The site on this HU family DNA-binding protein from Duodenibacillus posed a problem of mixed chemistry. A binder had to cover aliphatic and aromatic side chains spread over helices and strands, while accommodating the charged and polar groups among them.

The target sequence: MNKAELIRAISDHSGTTRLMAERMLNAFTATVVSECSKGHEVKIVGFGSFFAPVVNKRAGRNPKTGAEVVIQEHRRPRFTAGTGFKAALKQEK

The starting binder: SDEELVEQSRKDVEEMIGQIEKAIGNSEDETLLMVTLLTATIHLIIQKIIAKKMGPKNRKKVEELIEKLEKARKKILKALEEHLAQ

Predicted starting complex, target first:
């Protein structure tokens, strides 16, 4: 599923126009990035939480040359699924 | 257990409805209205999937929560539409 297909799905589920669904999606993704860049968590009830902890400087390897390199301190985006999301994914038999 | 999941759904739906009411009370904040409408829509989809996995008694309980959430979702959709008509 690409972005255009996702926008159509949001429009269908939310009862909004595709233009409004696109605006909602853009507002959501921009908000998550902005809050995570500030060290803030975005909690979505029943779904999960987005956050970006600081990852410390470490040694790594260039995958093309095998040479050791230094990976600088940075934020790494993470998602933790909530109970409702996990329950929805439980396999049926 | 299914009973524990029903109780979690009740708490989550109540929390989502509270967020909806807060967003409606701040109807000049277009971003808040849009993000809240989207998250309410996501939550509704999840609750519908959960309900289908339950036995009849517990499914009925979750379906009642879904009806409450749908009413609140319709209210915030209307609030967003009214904001945009200004």
């Amino acid at each position: 599923m690409n972005k255009a297909e996702l926008i159509r799905a949001i429009s269908d589920h939310s009862g909004t126009t595709r233009l409004m669904a696109e605006r909602m999606l853009n507002a959501f993704t921009a908000t998550v990035v902005s809050e995570c860049s500030k060290g803030h968590e975005v909690k979505i009830v029943g779904f999960g939480s987005f956050f970006a902890p600081v990852v410390n400087k470490r040694a790594g390897r260039n995958p093309k040359t095998g040479a050791e390199v230094v990976i600088q301190e940075h934020r790494r985006p993470r998602f933790t699924a909530g109970t409702g999301f996990k329950a929805a994914l439980k396999q049926e038999k | 257990s299914d009973e524990e999941l029903v109780e979690q759904s009740r708490k989550d739906v109540e929390e989502m409805i509270g967020q909806i009411e807060k967003a409606i009370g701040n109807s000049e904040d277009e971003t808040l209205l849009m993000v809240t409408l989207l998250t309410a829509t996501i939550h509704l989809i999840i609750q519908k999937i959960i309900a289908k996995k339950m036995g009849p008694k517990n499914r009925k309980k979750v379906e009642e929560l879904i009806e409450k959430l749908e009413k609140a979702r319709k209210k915030i959709l209307k609030a967003l539409e009214e904001h945009l008509a200004q």

All structures and binding outcomes described here came from computation, and none was measured in an experiment.

The binder's second helix supplied most of the starting interface, running from the target's Met20 and Met24 past Phe28 and Phe47 to Ala88. The first helix reached the target's Val45 and Ala87, and the third met Ser14 and Met20. Each variant carried one binder mutation and was compared with the baseline, the best design up to that point.

Ala85→Ser left the ranking about where it was. This position in the third helix made no lasting contact with the target as either residue, so the added hydroxyl had no evident partner. Alanine was retained.

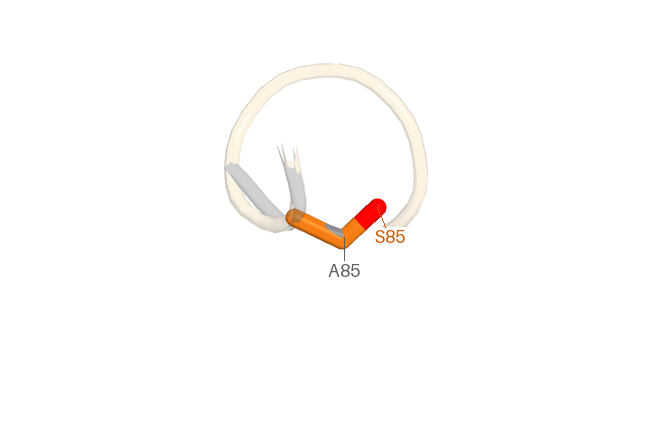
Ala85→Ser, with no target residue near enough to draw; in the close-ups the old side chain is gray, the new one orange and target residues blue. Throughout, dashed lines are the polar contacts of just the one model drawn; the text counts only contacts that most of the models share.

Ile50→Leu, in the second helix, also made little difference in silico. Isoleucine lay against the target's Gly84 and Ala87, whereas leucine covered Ala87 and Ala88, and the binder's His43 gained a hydrogen bond to the backbone of the target's Val45. These small helical residues seemed to accept either branching pattern. The baseline kept isoleucine.

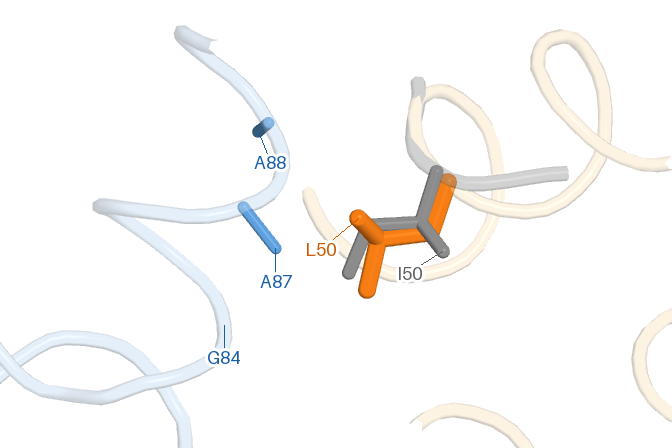
Ile50→Leu beside the target's Gly84, Ala87 and Ala88.

Met34→Leu made the design more likely to bind, by the model. Near the start of the second helix, methionine had touched the target's Met20, Arg23 and Met24. Leucine kept Arg23 and Met24 but exchanged Met20 for Ala27. A compact, less flexible hydrocarbon may have fitted this largely nonpolar face of the target helix more snugly. This variant became the baseline.

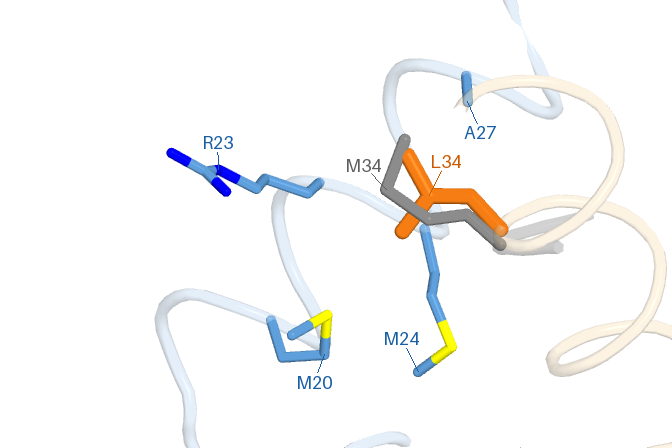
Met34→Leu among the target's Met20, Arg23, Met24 and Ala27.

With Leu84→Ile, the design ranked level with the new baseline. Both side chains reached from the third helix to the target's Met20, whose flexible side chain could plausibly adapt to either isomer. Leucine stayed.

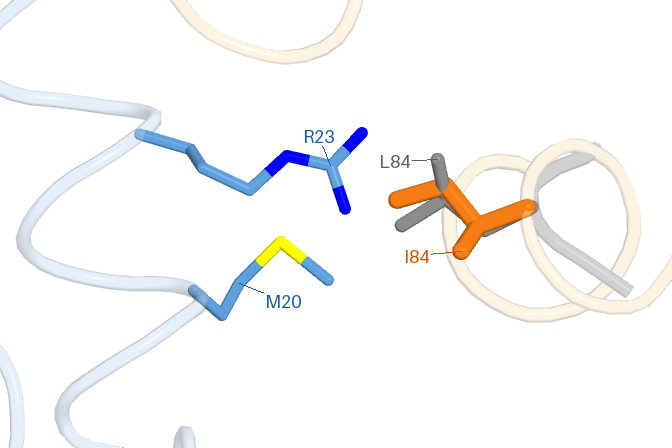
Leu84→Ile near the target's Met20 and Arg23.

Thr41→Asn underperformed in silico. From the middle of the second helix, threonine had rested against the target's His13 and Ser14, but asparagine held only Ser14. Replacing a branched, methyl-bearing side chain with a polar amide probably cost the fit against the histidine ring, and no hydrogen bond appeared in compensation. The mutation was dropped.

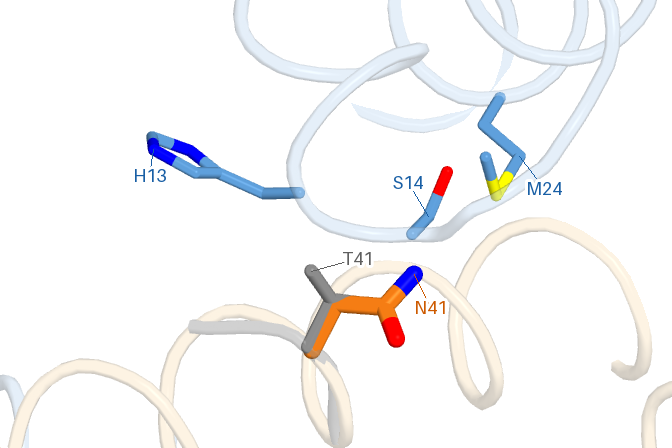
Thr41→Asn with the target's His13, Ser14 and Met24.

Leu5→Ala ranked much like the baseline. Shortening this first-helix side chain removed its contact with the target's Ala87, and the binder's Gln8 also lost touch with the target's Thr83. That edge of the interface apparently contributed little, though the baseline kept its leucine.

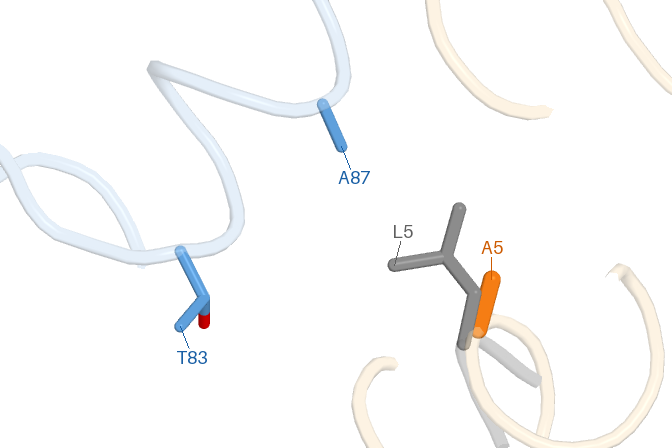
Leu5→Ala opposite the target's Thr83 and Ala87.

After Glu15→Leu, the design was about as likely to bind, by the model. Glutamate, in the first helix, had formed a salt bridge with the target's Lys43 and leaned on Val45, and leucine preserved only the valine contact. Either the ion pair was worth little, as is common near solvent, or nonpolar contact offset its loss. Glutamate remained.

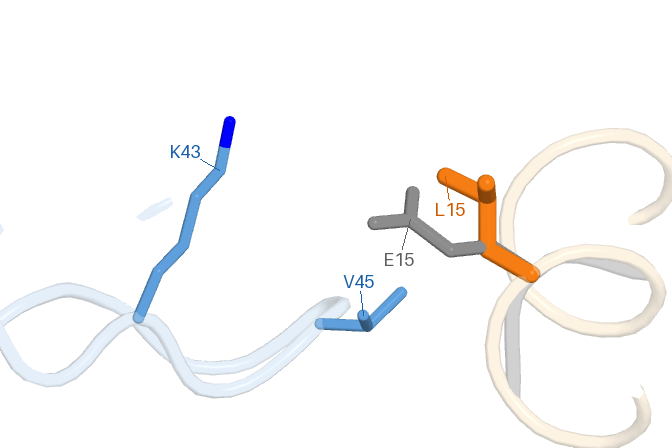
Glu15→Leu next to the target's Lys43 and Val45.

Leu34→Asp ranked worse. Aspartate still touched the target's Arg23, Met24 and Ala27 and even added a salt bridge to Arg23, while the binder's Leu84 shifted from the target's Met20 to Arg23. The likely cost was stripping water from a carboxylate beside methionine and alanine, which the ion pair did not repay. Aspartate also favors helices less than leucine does. Leu34 was kept.

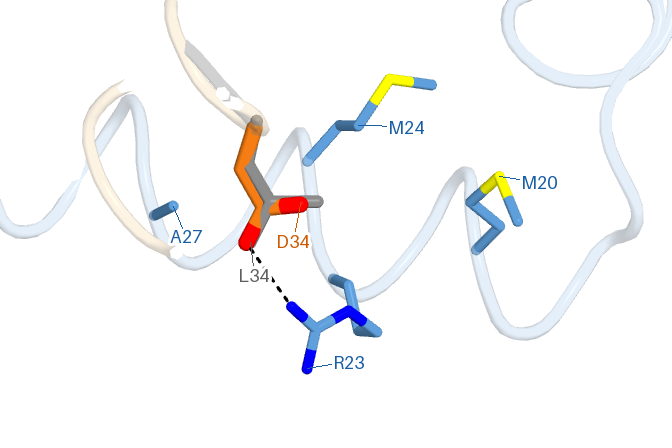
Leu34→Asp facing the target's Met20, Arg23, Met24 and Ala27.

Leu77→Met produced no clear change in rank. Leucine in the third helix only grazed the target's Ser14, Gly15 and Thr16, and methionine did the same. This small, rather polar stretch offered little for a hydrophobic chain to grip, and the baseline stood.

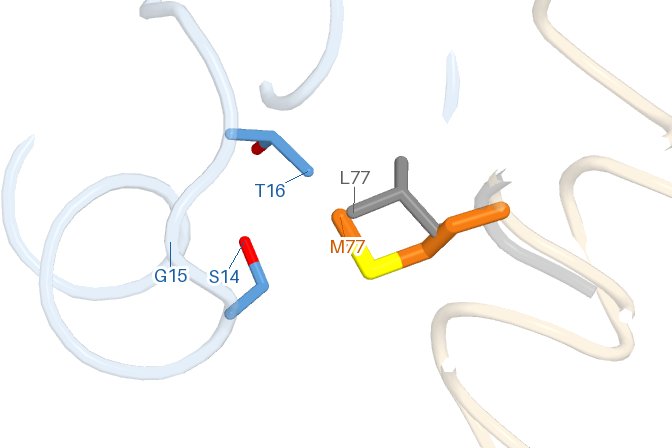
Leu77→Met near the target's Ser14, Gly15 and Thr16.

Ile45→Leu performed on a par with the baseline in silico. Either residue extended from the second helix to the target's His13, suggesting that the ring accepted an aliphatic neighbor regardless of where it branched. Isoleucine was left in place.

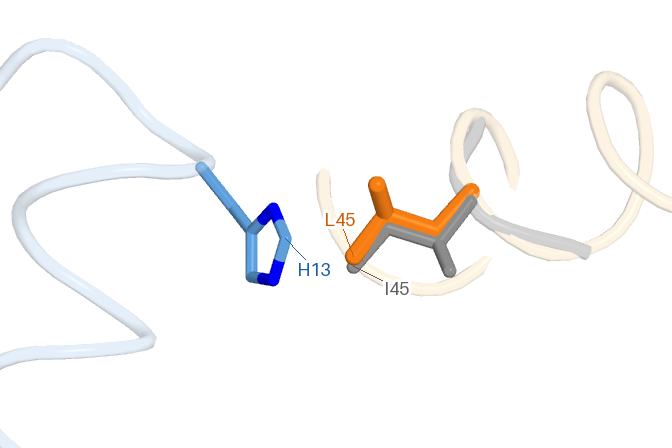
Ile45→Leu against the target's His13.

Leu77→Trp ranked no better and no worse. The large indole turned a glancing approach into real contact with the target's Gly15 and Thr16, and the binder's Arg73 settled against the target's Ser14. Extra contact at this rim evidently bought little, perhaps because it buried little hydrophobic target surface. Tryptophan was not adopted.

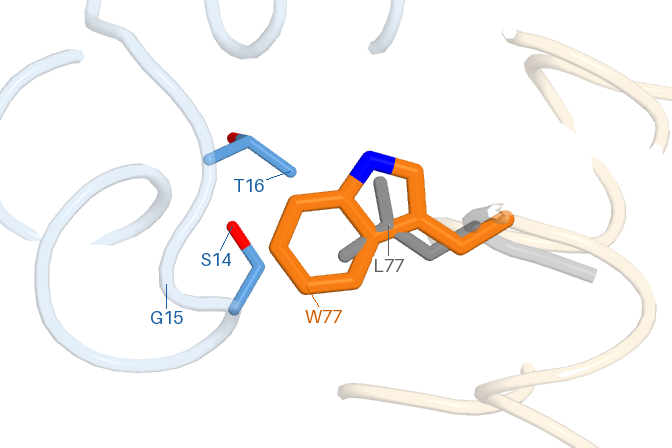
Leu77→Trp alongside the target's Ser14, Gly15 and Thr16.

For Thr39→Leu, the modelled likelihood of binding hardly moved. Threonine in the second helix touched the target's Ile44, and leucine reached Phe28 as well. Elsewhere, the binder's Met16 met the target's Val45, while the salt bridge from the binder's Glu15 to the target's Lys43 disappeared. Gains and losses may have cancelled, although the contacts did not settle this. Threonine stayed.

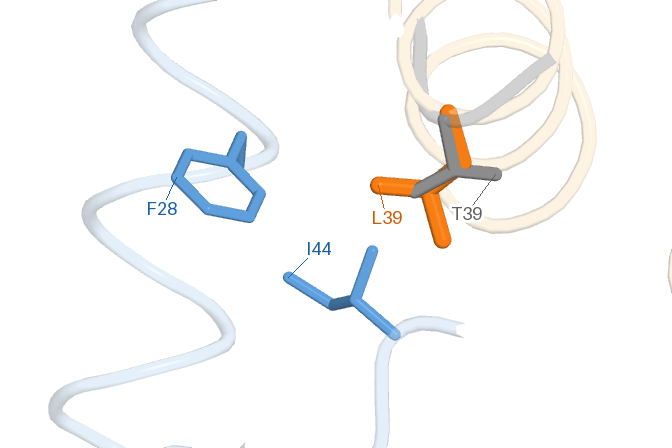
Thr39→Leu with the target's Phe28 and Ile44.

Leu5→Ser left the design's standing essentially unchanged. Like alanine, serine gave up the target's Ala87, and the contact between the binder's Gln8 and the target's Thr83 went too. Even a small polar residue was tolerated here, but it was not carried forward.

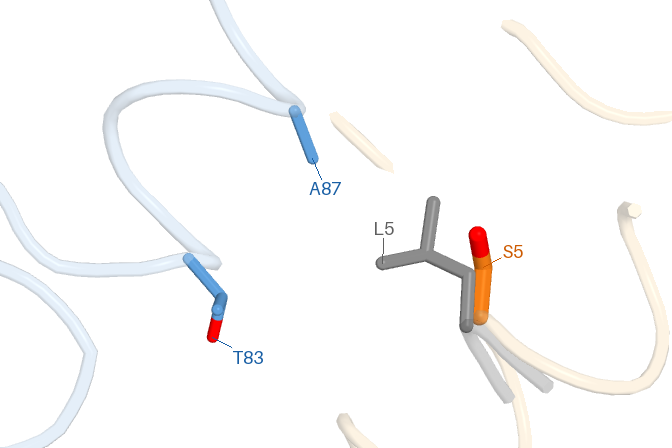
Leu5→Ser across from the target's Thr83 and Ala87.

Leu5→Ile matched the baseline in silico. Isoleucine maintained contact with the target's Ala87, though the binder's Gln8 again parted from the target's Thr83. Since keeping or losing Ala87 gave similar outcomes, position 5 appeared peripheral, and it remained leucine.

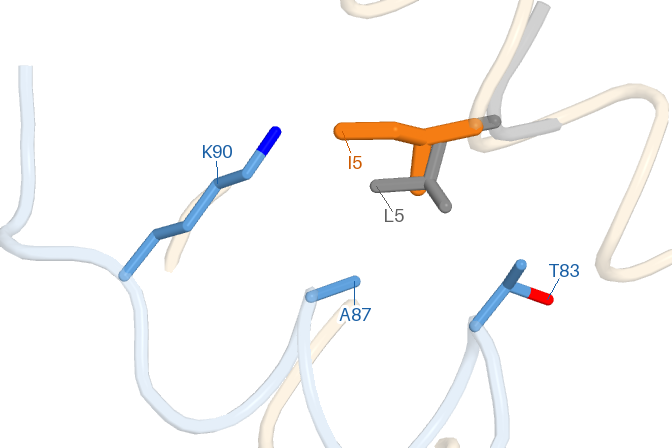
Leu5→Ile near the target's Thr83, Ala87 and Lys90.

Leu77→Ala had no appreciable effect on the ranking. Alanine fell short of the target's Ser14, Gly15 and Thr16, and farther away the binder's Lys53 lost contact with the target's Glu92. Together with methionine and tryptophan, this suggested that size mattered little at position 77. The baseline was unchanged.

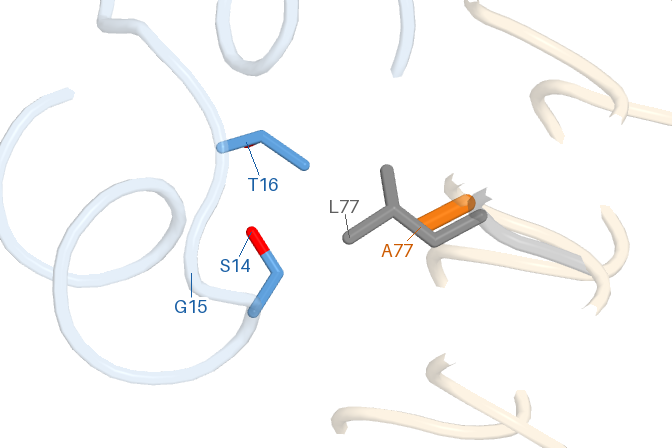
Leu77→Ala opposite the target's Ser14, Gly15 and Thr16.

His43→Leu outperformed the baseline in silico. In the current baseline, this second-helix histidine both touched the target's Val45 and hydrogen-bonded to its backbone. Leucine gave up the bond and kept the nonpolar contact. A hydrocarbon probably suited the valine better, avoiding the cost of partly burying a polar imidazole, although the contacts alone did not explain the gain. The mutation was kept.

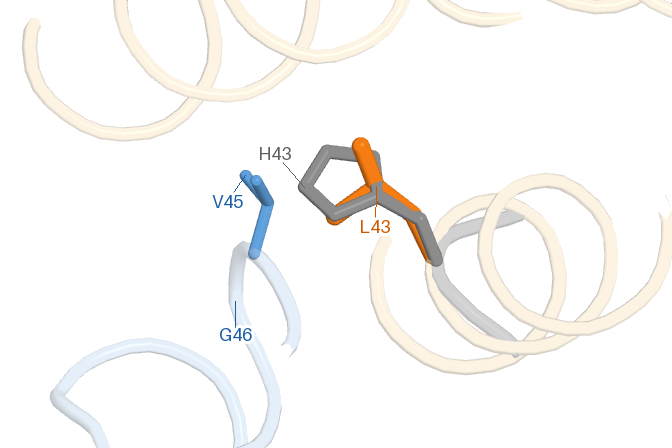
His43→Leu beside the target's Val45 and Gly46.

The best design overall combined Met34→Leu and His43→Leu. It ranked far better than the starting binder, and its interface was predicted with confidence.

Its sequence: SDEELVEQSRKDVEEMIGQIEKAIGNSEDETLLLVTLLTATILLIIQKIIAKKMGPKNRKKVEELIEKLEKARKKILKALEEHLAQ

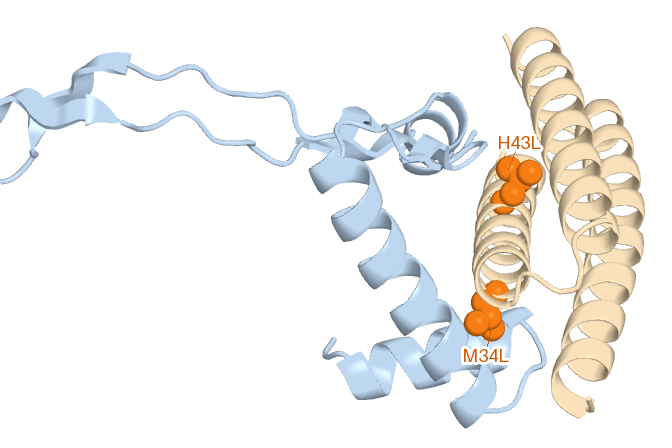
The whole final complex, with the target pale blue, the binder pale orange and the side chains at Met34→Leu and His43→Leu as orange spheres.

For this target, the predictions favored a binder helix with a largely nonpolar face. They preferred leucine at binder position 34, against the target's Arg23, Met24 and Ala27, and at position 43, against Val45. At position 41, threonine suited the target's His13 and Ser14 better than asparagine did. The binder's Leu38, Ile42 and Ile46 covered the central hydrophobic surface, including the target's Ile10, Phe28 and Phe47, while its Lys53 and Arg73 hydrogen-bonded to target backbone. None of those residues was mutated, so their importance rested on the modelled structure alone.

Binder positions 45, 50 and 84 accepted leucine or isoleucine, positions 15 and 39 tolerated leucine, and positions 5 and 77 were indifferent to the sizes tried. The predictions gave no reason to add bulk at the rim, and they argued against giving up nonpolar fit for a polar interaction: a salt bridge at position 34 and a backbone hydrogen bond at position 43 each belonged to a residue that ranked below leucine.